Antibody Fv variants against a KOW domain-containing protein from Oxalobacteraceae

Target sequence: MKKDPIGPGSTVKFDSEDGPQTGTVHEIKTDLTNGAKVALVRVAGTLSGAPWRVPVNDLTHAEAA

Starting Fv, numbered sequentially along each chain (H: marks heavy, L: light, and target residues have no prefix): VH: EVQLVQSGAEVKKPGESLKISCKGSGYNFTNSFIGWVRQMPGKGLEWMGYIQVGTSRTRYSEKFKVQVTISADKSISTAYLQWSSLKASDTAMYYCARLPLGPVPEPFDVVWGQGTLVTVSS VL: DIVMTQTPLSLSVTPGQPASISCRSSQSLVDEYVKRALHWYLQKPGQSPQLLIYEISNRASGVPDRFSGSGSGTDFTLKISRVEAEDVGVYYCMQLLTTPVTFGQGTKVEIK

Folding the sequences together gives this model.
Amino acid sequence: MKKDPIGPGSTVKFDSEDGPQTGTVHEIKTDLTNGAKVALVRVAGTLSGAPWRVPVNDLTHAEAA
Amino acid sequence: EVQLVQSGAEVKKPGESLKISCKGSGYNFTNSFIGWVRQMPGKGLEWMGYIQVGTSRTRYSEKFKVQVTISADKSISTAYLQWSSLKASDTAMYYCARLPLGPVPEPFDVVWGQGTLVTVSS
Amino acid sequence: DIVMTQTPLSLSVTPGQPASISCRSSQSLVDEYVKRALHWYLQKPGQSPQLLIYEISNRASGVPDRFSGSGSGTDFTLKISRVEAEDVGVYYCMQLLTTPVTFGQGTKVEIK
């Protein structure tokens, strides 16, 4: 079954060096050096509120609890 | 300071193998893309492909897909561009470049290596 | 593949005078989520490329305000309001809408 496209507003999950993360996609951009699609993901608890830059291919939809 | 330092210039003969390197420092290397760009003498820039370092996932321009291999060794923060059998037409400058992944405060810079000149001639 | 066409391919400018470089794409550089997939690089003599303008009109870090970008759809322009000696080099437009990533042919800017 194909997933709906991940885009702005999607709730997503991904793996990171700090373990699994969940957040909300704010924006989709293209990597300035190579053309890969990169999401800017808001992850609660991130210091300074900096968005996470996560390759779209590493994202999956997270279900609402 | 974020840096990409490439291996030195190479002079090779057709048919020889070659692996050039791009070492990153000053940031989390695993959490980045490393892209490769070719510039033939007197010509413009050509995108070759990239590696997502953390997953080893690669993407190639169709032109270069069977010509080169892109890889990385996370333990020494180094990406590679590799040929199994060089041709004279591979004579060019090769640049690596990166953009960070993960939580990144703005502003941030796109970082390019200094380039590696590869000369392939009889 | 998206073809990027720059004009002129060469430009010789008196210091202090304006310069303008045009870039045209073979198809619109917009999709559902990516709206500003046109970027400009400068390669100064003997140096690696450096990002100049990203997403059509945003100056990269450290880029003087005499550089500006504009355009939409398939037609884009880089302007230098007052060319200085340090601005010499080859300017490339680049599209990041689809792979393969493609560059314009380059515009060599020289000082008279």
């Amino acid at each position: 079954m194909k997933k709906d496209p991940i885009g702005p507003g999607s709730t997503v999950k991904f793996d990171s060096e700090d373990g699994p993360q969940t957040g909300t996609v704010h924006e989709i951009k293209t990597d300035l050096t190579n053309g890969a699609k990169v999401a800017l993901v808001r992850v609660a608890g991130t210091l300074s509120g900096a968005p996470w830059r996560v390759p779209v291919n590493d994202l999956t939809h997270a279900e609402a609890a | 300071e974020v840096q990409l330092v490439q291996s030195g210039a190479e002079v090779k003969k057709p048919g020889e193998s070659l692996k050039i390197s791009c070492k990153g420092s000053g940031y989390n290397f695993t959490n980045s893309f490393i892209g490769w760009v070719r510039q033939m003498p007197g010509k413009g820039l050509e995108w070759m492909g990239y590696i997502q370092v953390g997953t080893s996932r690669t993407r190639y321009s169709e032109k270069f897909k069977v010509q080169v291999t892109i890889s990385a060794d996370k333990s020494i923060s180094t990406a590679y561009l590799q040929w199994s059998s060089l041709k004279a037409s591979d004579t060019a400058m090769y640049y690596c470049a990166r953009l960070p992944l993960g939580p990144v405060p703005e502003p941030f810079d796109v970082v390019w290596g200094q380039g590696t000149l590869v000369t392939v001639s009889s | 593949d998206i073809v990027m066409t720059q004009t002129p391919l060469s430009l010789s400018v008196t210091p202090g005078q304006p310069a303008s470089i045009s870039c045209r794409s073979s198809q619109s550089l917009v999709d559902e989520y990516v709206k500003r997939a046109l970027h400009w690089y400068l390669q100064k003599p003997g140096q690696s490329p450096q990002l100049l303008i990203y997403e059509i009109s945003n100056r990269a870090s450290g880029v003087p305000d005499r550089f500006s970008g504009s355009g939409s759809g398939t037609d884009f322009t880089l302007k230098i309001s007052r060319v200085e000696a340090e601005d010499v080099g080859v300017y490339y437009c680049m599209q990041l809408l689809t792979t393969p990533v493609t560059f314009g042919q380059g515009t060599k800017v020289e000082i008279k």

All structures here are computer models, and every binding outcome is a prediction drawn from them, not a measurement.

Q: Would H:L101F leave the Fv binding any differently from the starting design, the initial reference?

A: Yes, it is predicted to bind more weakly. The substitution puts an aromatic ring in CDR-H3, but neither version can be placed reliably on the target, so contacts cannot explain the loss.

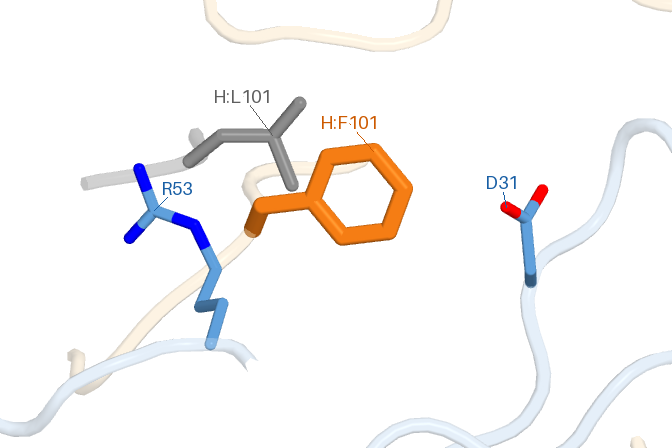
H:L101F near Asp31 and Arg53, with the earlier binder overlaid on the variant's pose, the old side chain gray, the new one orange and target residues blue. Dashes in these pictures mark polar contacts in a single prediction; the text counts only contacts that most of the models share.

Q: How does L:T99N, in CDR-L3, look for binding?

A: Unremarkable, with predicted binding about unchanged. One small polar residue replaces another, and the binding mode stays uncertain. The substitution is not kept.

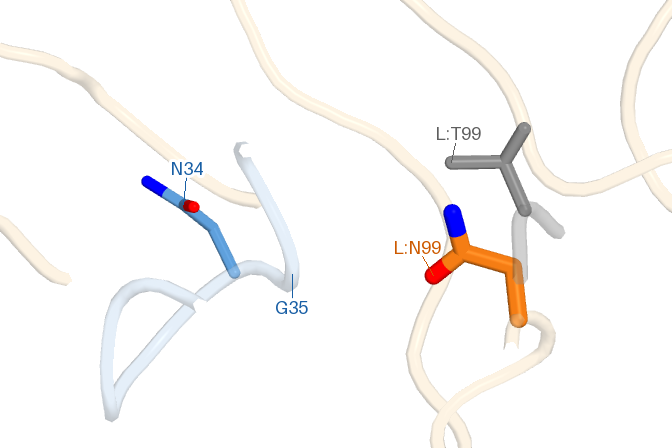
L:T99N beside target Asn34 and Gly35.

Q: Is H:N28T/H:Q52Y/H:P103R likely to be harmful to binding?

A: Yes, it is predicted to be harmful. Each heavy-chain CDR changes at once, and without a dependable model of the complex, no single substitution can be blamed.

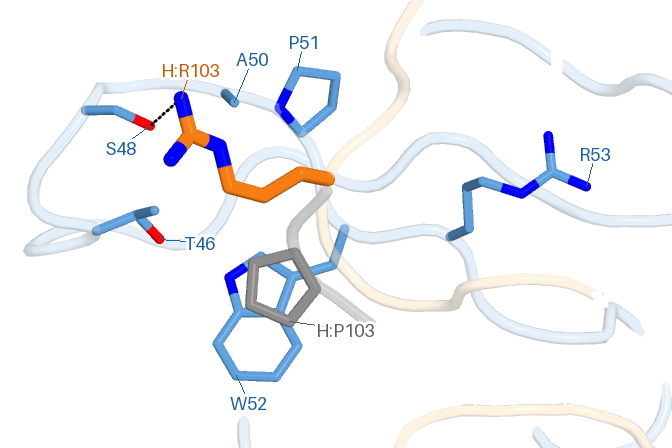
H:P103R near target Pro51, Trp52 and Arg53.

Q: Would H:F33Y/H:V110L/L:L96R make the Fv bind any differently from the reference?

A: Yes, weaker binding is expected. All three side chains grow and one gains a charge, but where they would meet the target is unresolved.

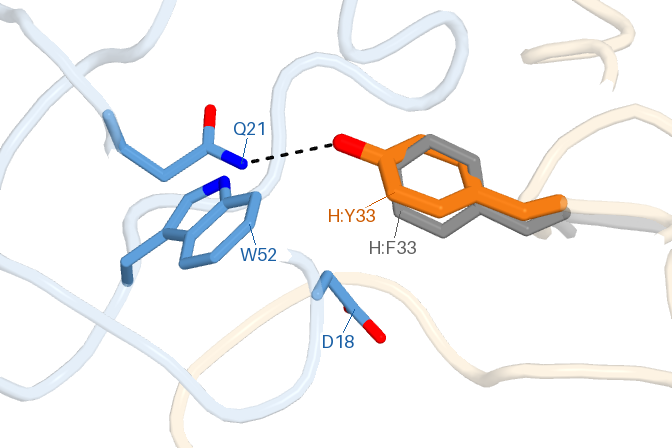
H:F33Y near target Asp18, Gln21 and Trp52, with the earlier binder overlaid on the variant's pose.

Q: How does H:Y50T/H:L99R/H:P103V look for binding?

A: Poor; computed binding deteriorates. These changes to CDR-H2 and CDR-H3 yield no trustworthy contacts to interpret, and the starting design remains the reference.

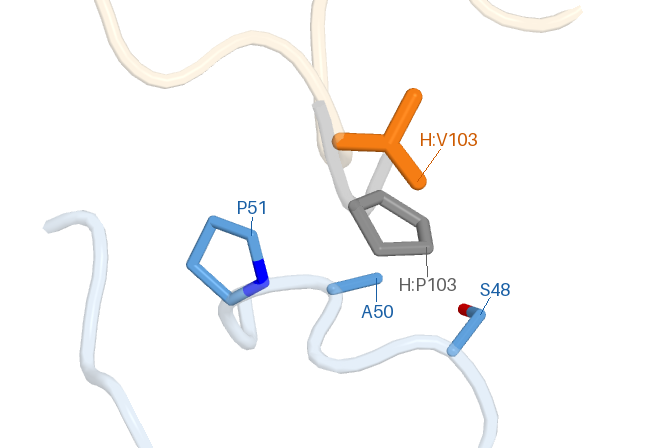
H:P103V near target Ser48, Ala50 and Pro51, with the earlier binder overlaid on the variant's pose.

Q: Is H:Y50M/H:Q52M/L:L96S likely to be harmful to binding?

A: No, a large benefit is predicted, and this variant becomes the reference. The Fv now takes a well-defined position. In CDR-H2, H:Met50 rests against Asn34 and H:Met52 against Pro55. In CDR-L3, L:Ser96 hydrogen-bonds to the strand residue Thr30 through both backbone and hydroxyl. Replacing the bulkier tyrosine and leucine may let the surfaces meet, though this step cannot apportion the credit.

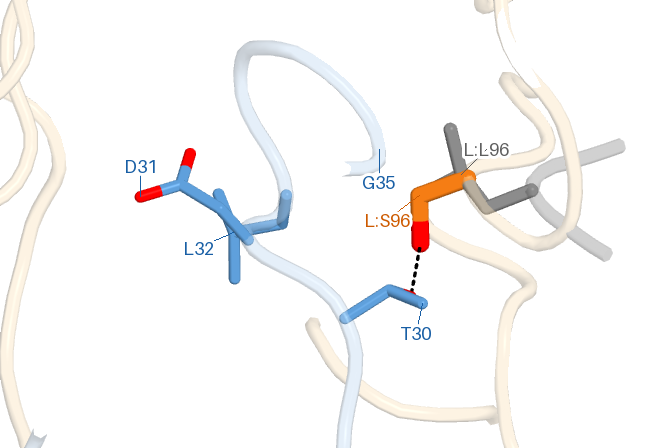
L:L96S with target Thr30, Asp31, Leu32 and Gly35.

Q: Would L:S96T leave binding any different from the reference?

A: No, essentially no different in the model. Threonine preserves the bonds to Thr30 and adds packing against Leu32. However, L:Leu51 and L:Met94 lose touch with Leu32, and H:Asn28 with Glu17, so gains and losses may cancel. Serine stays.

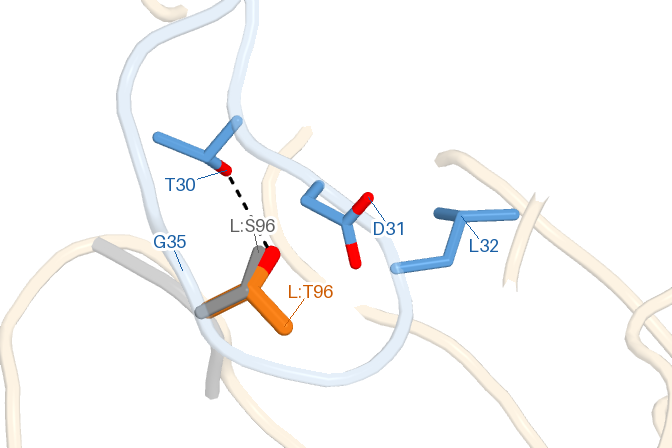
L:S96T with target Thr30, Asp31, Leu32 and Gly35.

Q: How does L:S96W look for binding?

A: Very poor; predicted binding deteriorates sharply. Whereas serine bonds to Thr30, the tryptophan variant has no reliable placement at all. A site that accepts serine and threonine probably lacks room for an indole ring.

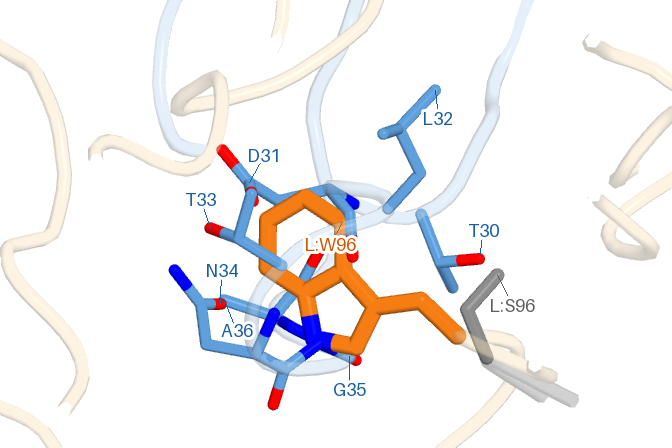
L:S96W overlaid on the reference pose, with target Thr30 through Ala36.

Q: Is H:M52Q likely to be harmful to binding?

A: No, it is predicted to be beneficial, and it is carried forward. Glutamine, the starting residue here, lies against Pro55 as methionine does, and its amide also hydrogen-bonds to Asp58 in a target helix. Elsewhere, H:Leu101 gains contact with Arg53. A polar tip seems to suit this spot, where a proline lies near a carboxylate.

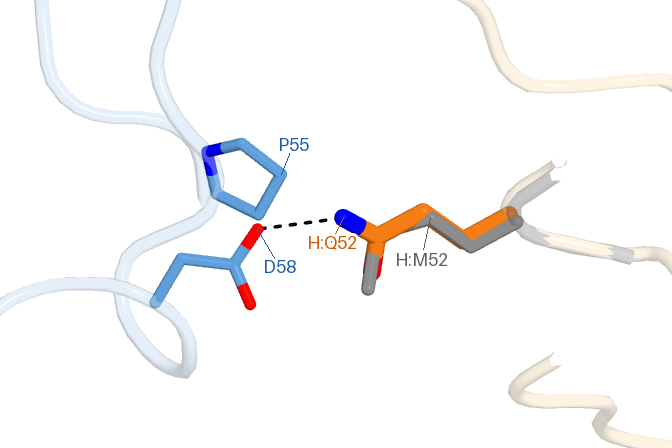
H:M52Q with target Pro55 and Asp58.

Q: Would H:Q52Y/H:F108G/L:Y33F change how the Fv binds relative to the new reference?

A: Yes, it is expected to bind far more weakly. H:Tyr52 still meets Pro55 and bonds to Asp58, and L:Phe33 covers Gly7, Pro8 and Ile28 as the tyrosine does. In CDR-H3, however, the ring of H:Phe108 lies against Arg53, which glycine hardly reaches. That lost packing is a plausible cause, although it is not tested alone.

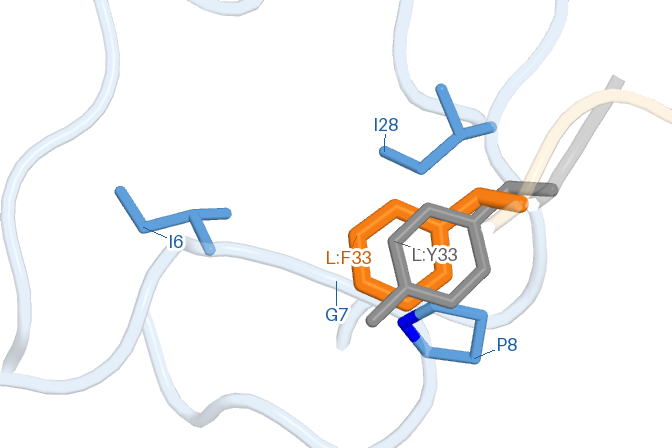
L:Y33F with target Ile6, Gly7, Pro8 and Ile28.

Q: How does H:P105Y/L:T99N/L:V101L look for binding?

A: Very poor; modelled binding falls steeply. H:Tyr105 reaches Leu47 and Ala50, where proline only grazes Ala50. L:Leu101 extends valine's contact with Asn34 to Thr33 and Gly35, and CDR-H3 gains backbone hydrogen bonds to Pro51 and Arg53. Against this, L:Asn99 loses threonine's hydrogen bond to the Asn34 backbone, and the salt bridge from H:Glu106 to Lys29 disappears. These losses, or crowding by the larger residues, may outweigh the added contacts.

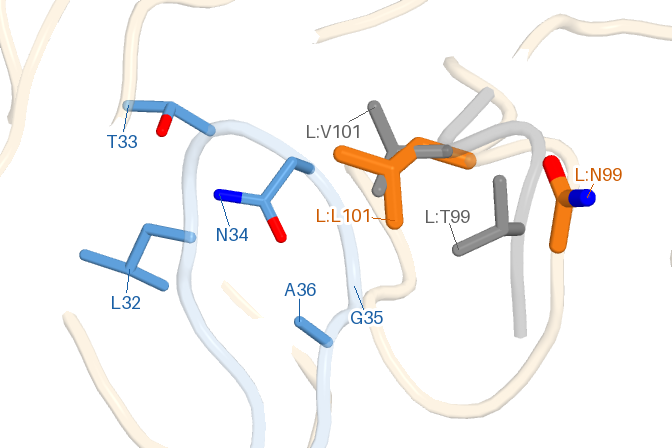
L:T99N/L:V101L with target Leu32 through Ala36.

Q: Is L:H39F, in CDR-L1, likely to be harmful to binding?

A: Yes, severe harm is predicted. L:His39 sits against Leu32, and with phenylalanine the arrangement of the complex becomes uncertain. A hydrophobic ring would ordinarily suit leucine, so that contact does not explain the result. Histidine's smaller size or polar nitrogens may matter.

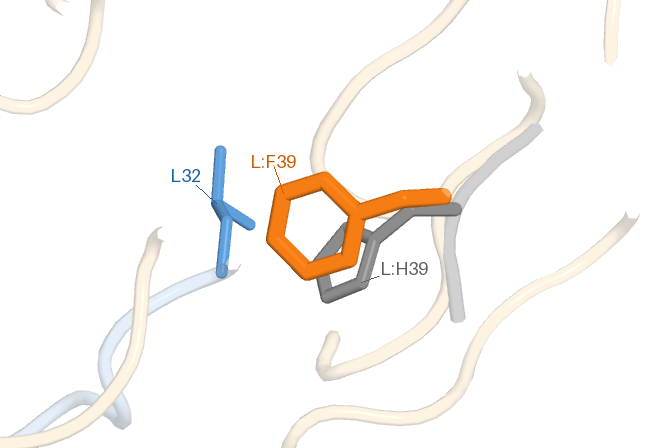
L:H39F overlaid on the reference pose, with target Leu32.

Q: Would H:P103I leave the Fv binding any differently from the reference?

A: Yes, more weakly, by prediction. Isoleucine retains proline's contact with Trp52 and adds Thr46, but H:Leu101 leaves Arg53 and H:Glu106 loses its salt bridge to Lys29. Proline's rigid ring may hold CDR-H3 in a shape that serves its neighbours.

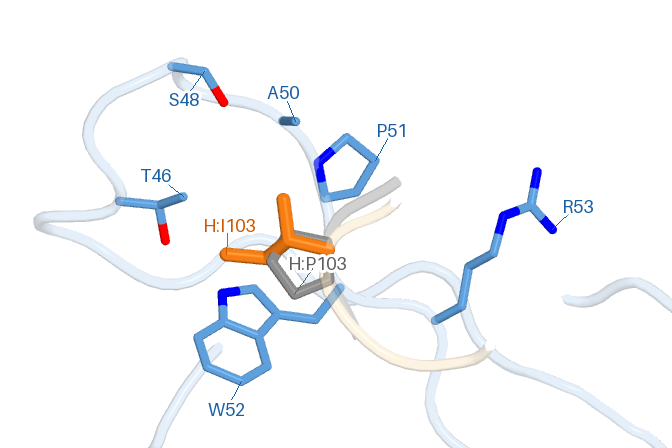
H:P103I near target Thr46, Trp52 and Arg53.

Q: How does H:Q52N look for binding?

A: Poor; computed binding weakens. Asparagine has the same amide on a chain one carbon shorter, and it only brushes Pro55 and Asp58. Glutamine's reach appears necessary for the amide to bond to Asp58.

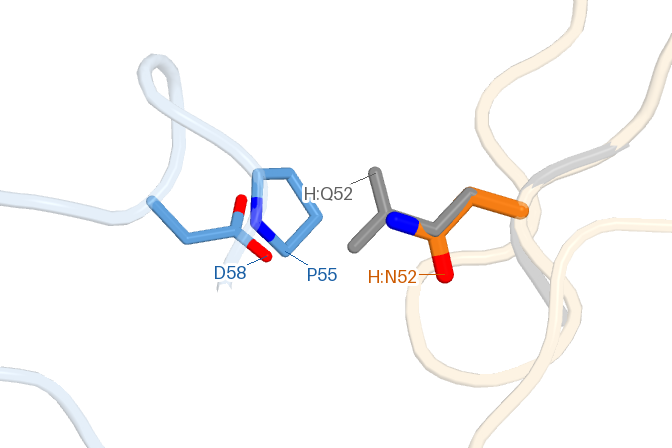
H:Q52N with target Pro55 and Asp58.

Q: Is H:L99S, in CDR-H3, likely to be harmful to binding?

A: No, a benefit is expected, and the variant becomes the reference. Leucine presses against Asp31 and Leu32, whereas serine hydrogen-bonds to Asp31 and Thr33. The H:Pro100 backbone also gains a bond to Arg53. A small hydroxyl probably suits these polar partners better than a hydrocarbon does. The gain comes although H:Phe33 loses Ala36, H:Glu106 its bridge to Lys29, and L:Tyr41 its bond to the Leu32 backbone.

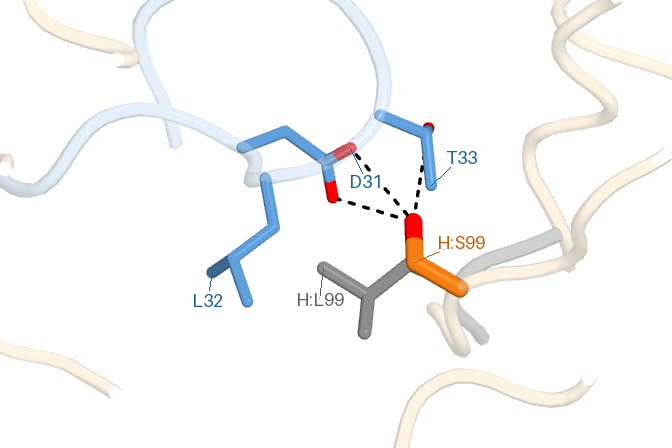
H:L99S with target Asp31, Leu32 and Thr33.

Q: Would H:A97L/H:V104G/L:S96V alter binding relative to this reference?

A: No, predicted binding is essentially the same, and the set is not kept. H:Leu97 meets Thr33 more fully than alanine does, and H:Gly104 trades packing against Arg53 for a backbone bond to Pro51. L:Val96 gives up the hydroxyl bond to Thr30, retains the backbone one and touches Leu32. The Lys29 salt bridge to H:Glu106 returns, and L:Met94 shifts from Leu32 to Thr33. These exchanges may balance out.

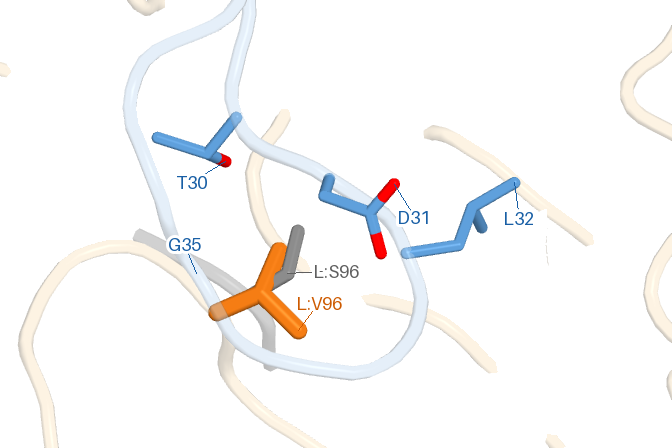
L:S96V with target Thr30, Asp31, Leu32 and Gly35.

Q: How does H:R57N/L:Y33W/L:Y54V look for binding?

A: Unremarkable, with modelled binding about unchanged, so the reference stands. H:Arg57 only skims target Asn57, as the framework residue L:Tyr54 does Leu32, and their replacements make no lasting contact. L:Trp33 covers the same Gly7, Pro8 and Ile28 patch as tyrosine. H:Gln52 slips off Pro55 and H:Phe108 off Leu32, with no evident net cost.

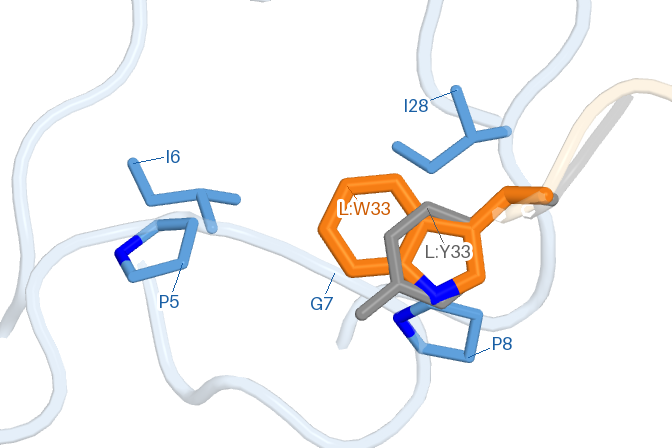
L:Y33W near target Gly7, Pro8 and Ile28.

The best design of the series carries H:Y50M/H:L99S/L:L96S and is predicted to bind far better than the start: VH: EVQLVQSGAEVKKPGESLKISCKGSGYNFTNSFIGWVRQMPGKGLEWMGMIQVGTSRTRYSEKFKVQVTISADKSISTAYLQWSSLKASDTAMYYCARSPLGPVPEPFDVVWGQGTLVTVSS VL: DIVMTQTPLSLSVTPGQPASISCRSSQSLVDEYVKRALHWYLQKPGQSPQLLIYEISNRASGVPDRFSGSGSGTDFTLKISRVEAEDVGVYYCMQSLTTPVTFGQGTKVEIK

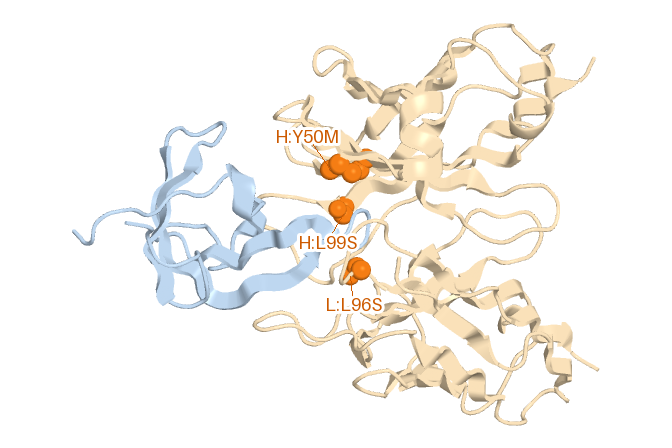
The whole final complex, with the target pale blue, the Fv pale orange and side chains that differ from the start as orange spheres.

The predictions favor a binder that surrounds the target's Thr30 to Asn34 stretch, with small residues facing its polar groups. H:Ser99 bonds to Asp31 and Thr33, and L:Ser96 to Thr30. Threonine serves equally at L:96, and valine is tolerated in one combination, so size may count there more than the hydroxyl. L:His39, H:Phe108 and H:Val110 pack around Leu32, while H:Trp47, H:Met50, L:Thr99 and L:Val101 hold Asn34.

On one flank, the models favor a long amide at H:52 to reach Asp58, proline at H:103 against Trp52, and a CDR-H3 backbone that pairs with Arg53. On the other, an aromatic ring at L:33 covers Gly7, Pro8 and Ile28, while L:Asp31 and L:Glu55 form salt bridges with Lys37 and Lys29.

The predictions argue against great bulk at L:96, phenylalanine at L:39 or H:101, asparagine at H:52 and isoleucine at H:103. Replacing H:Phe108 or L:Thr99 also looks risky, though that evidence comes from combined substitutions.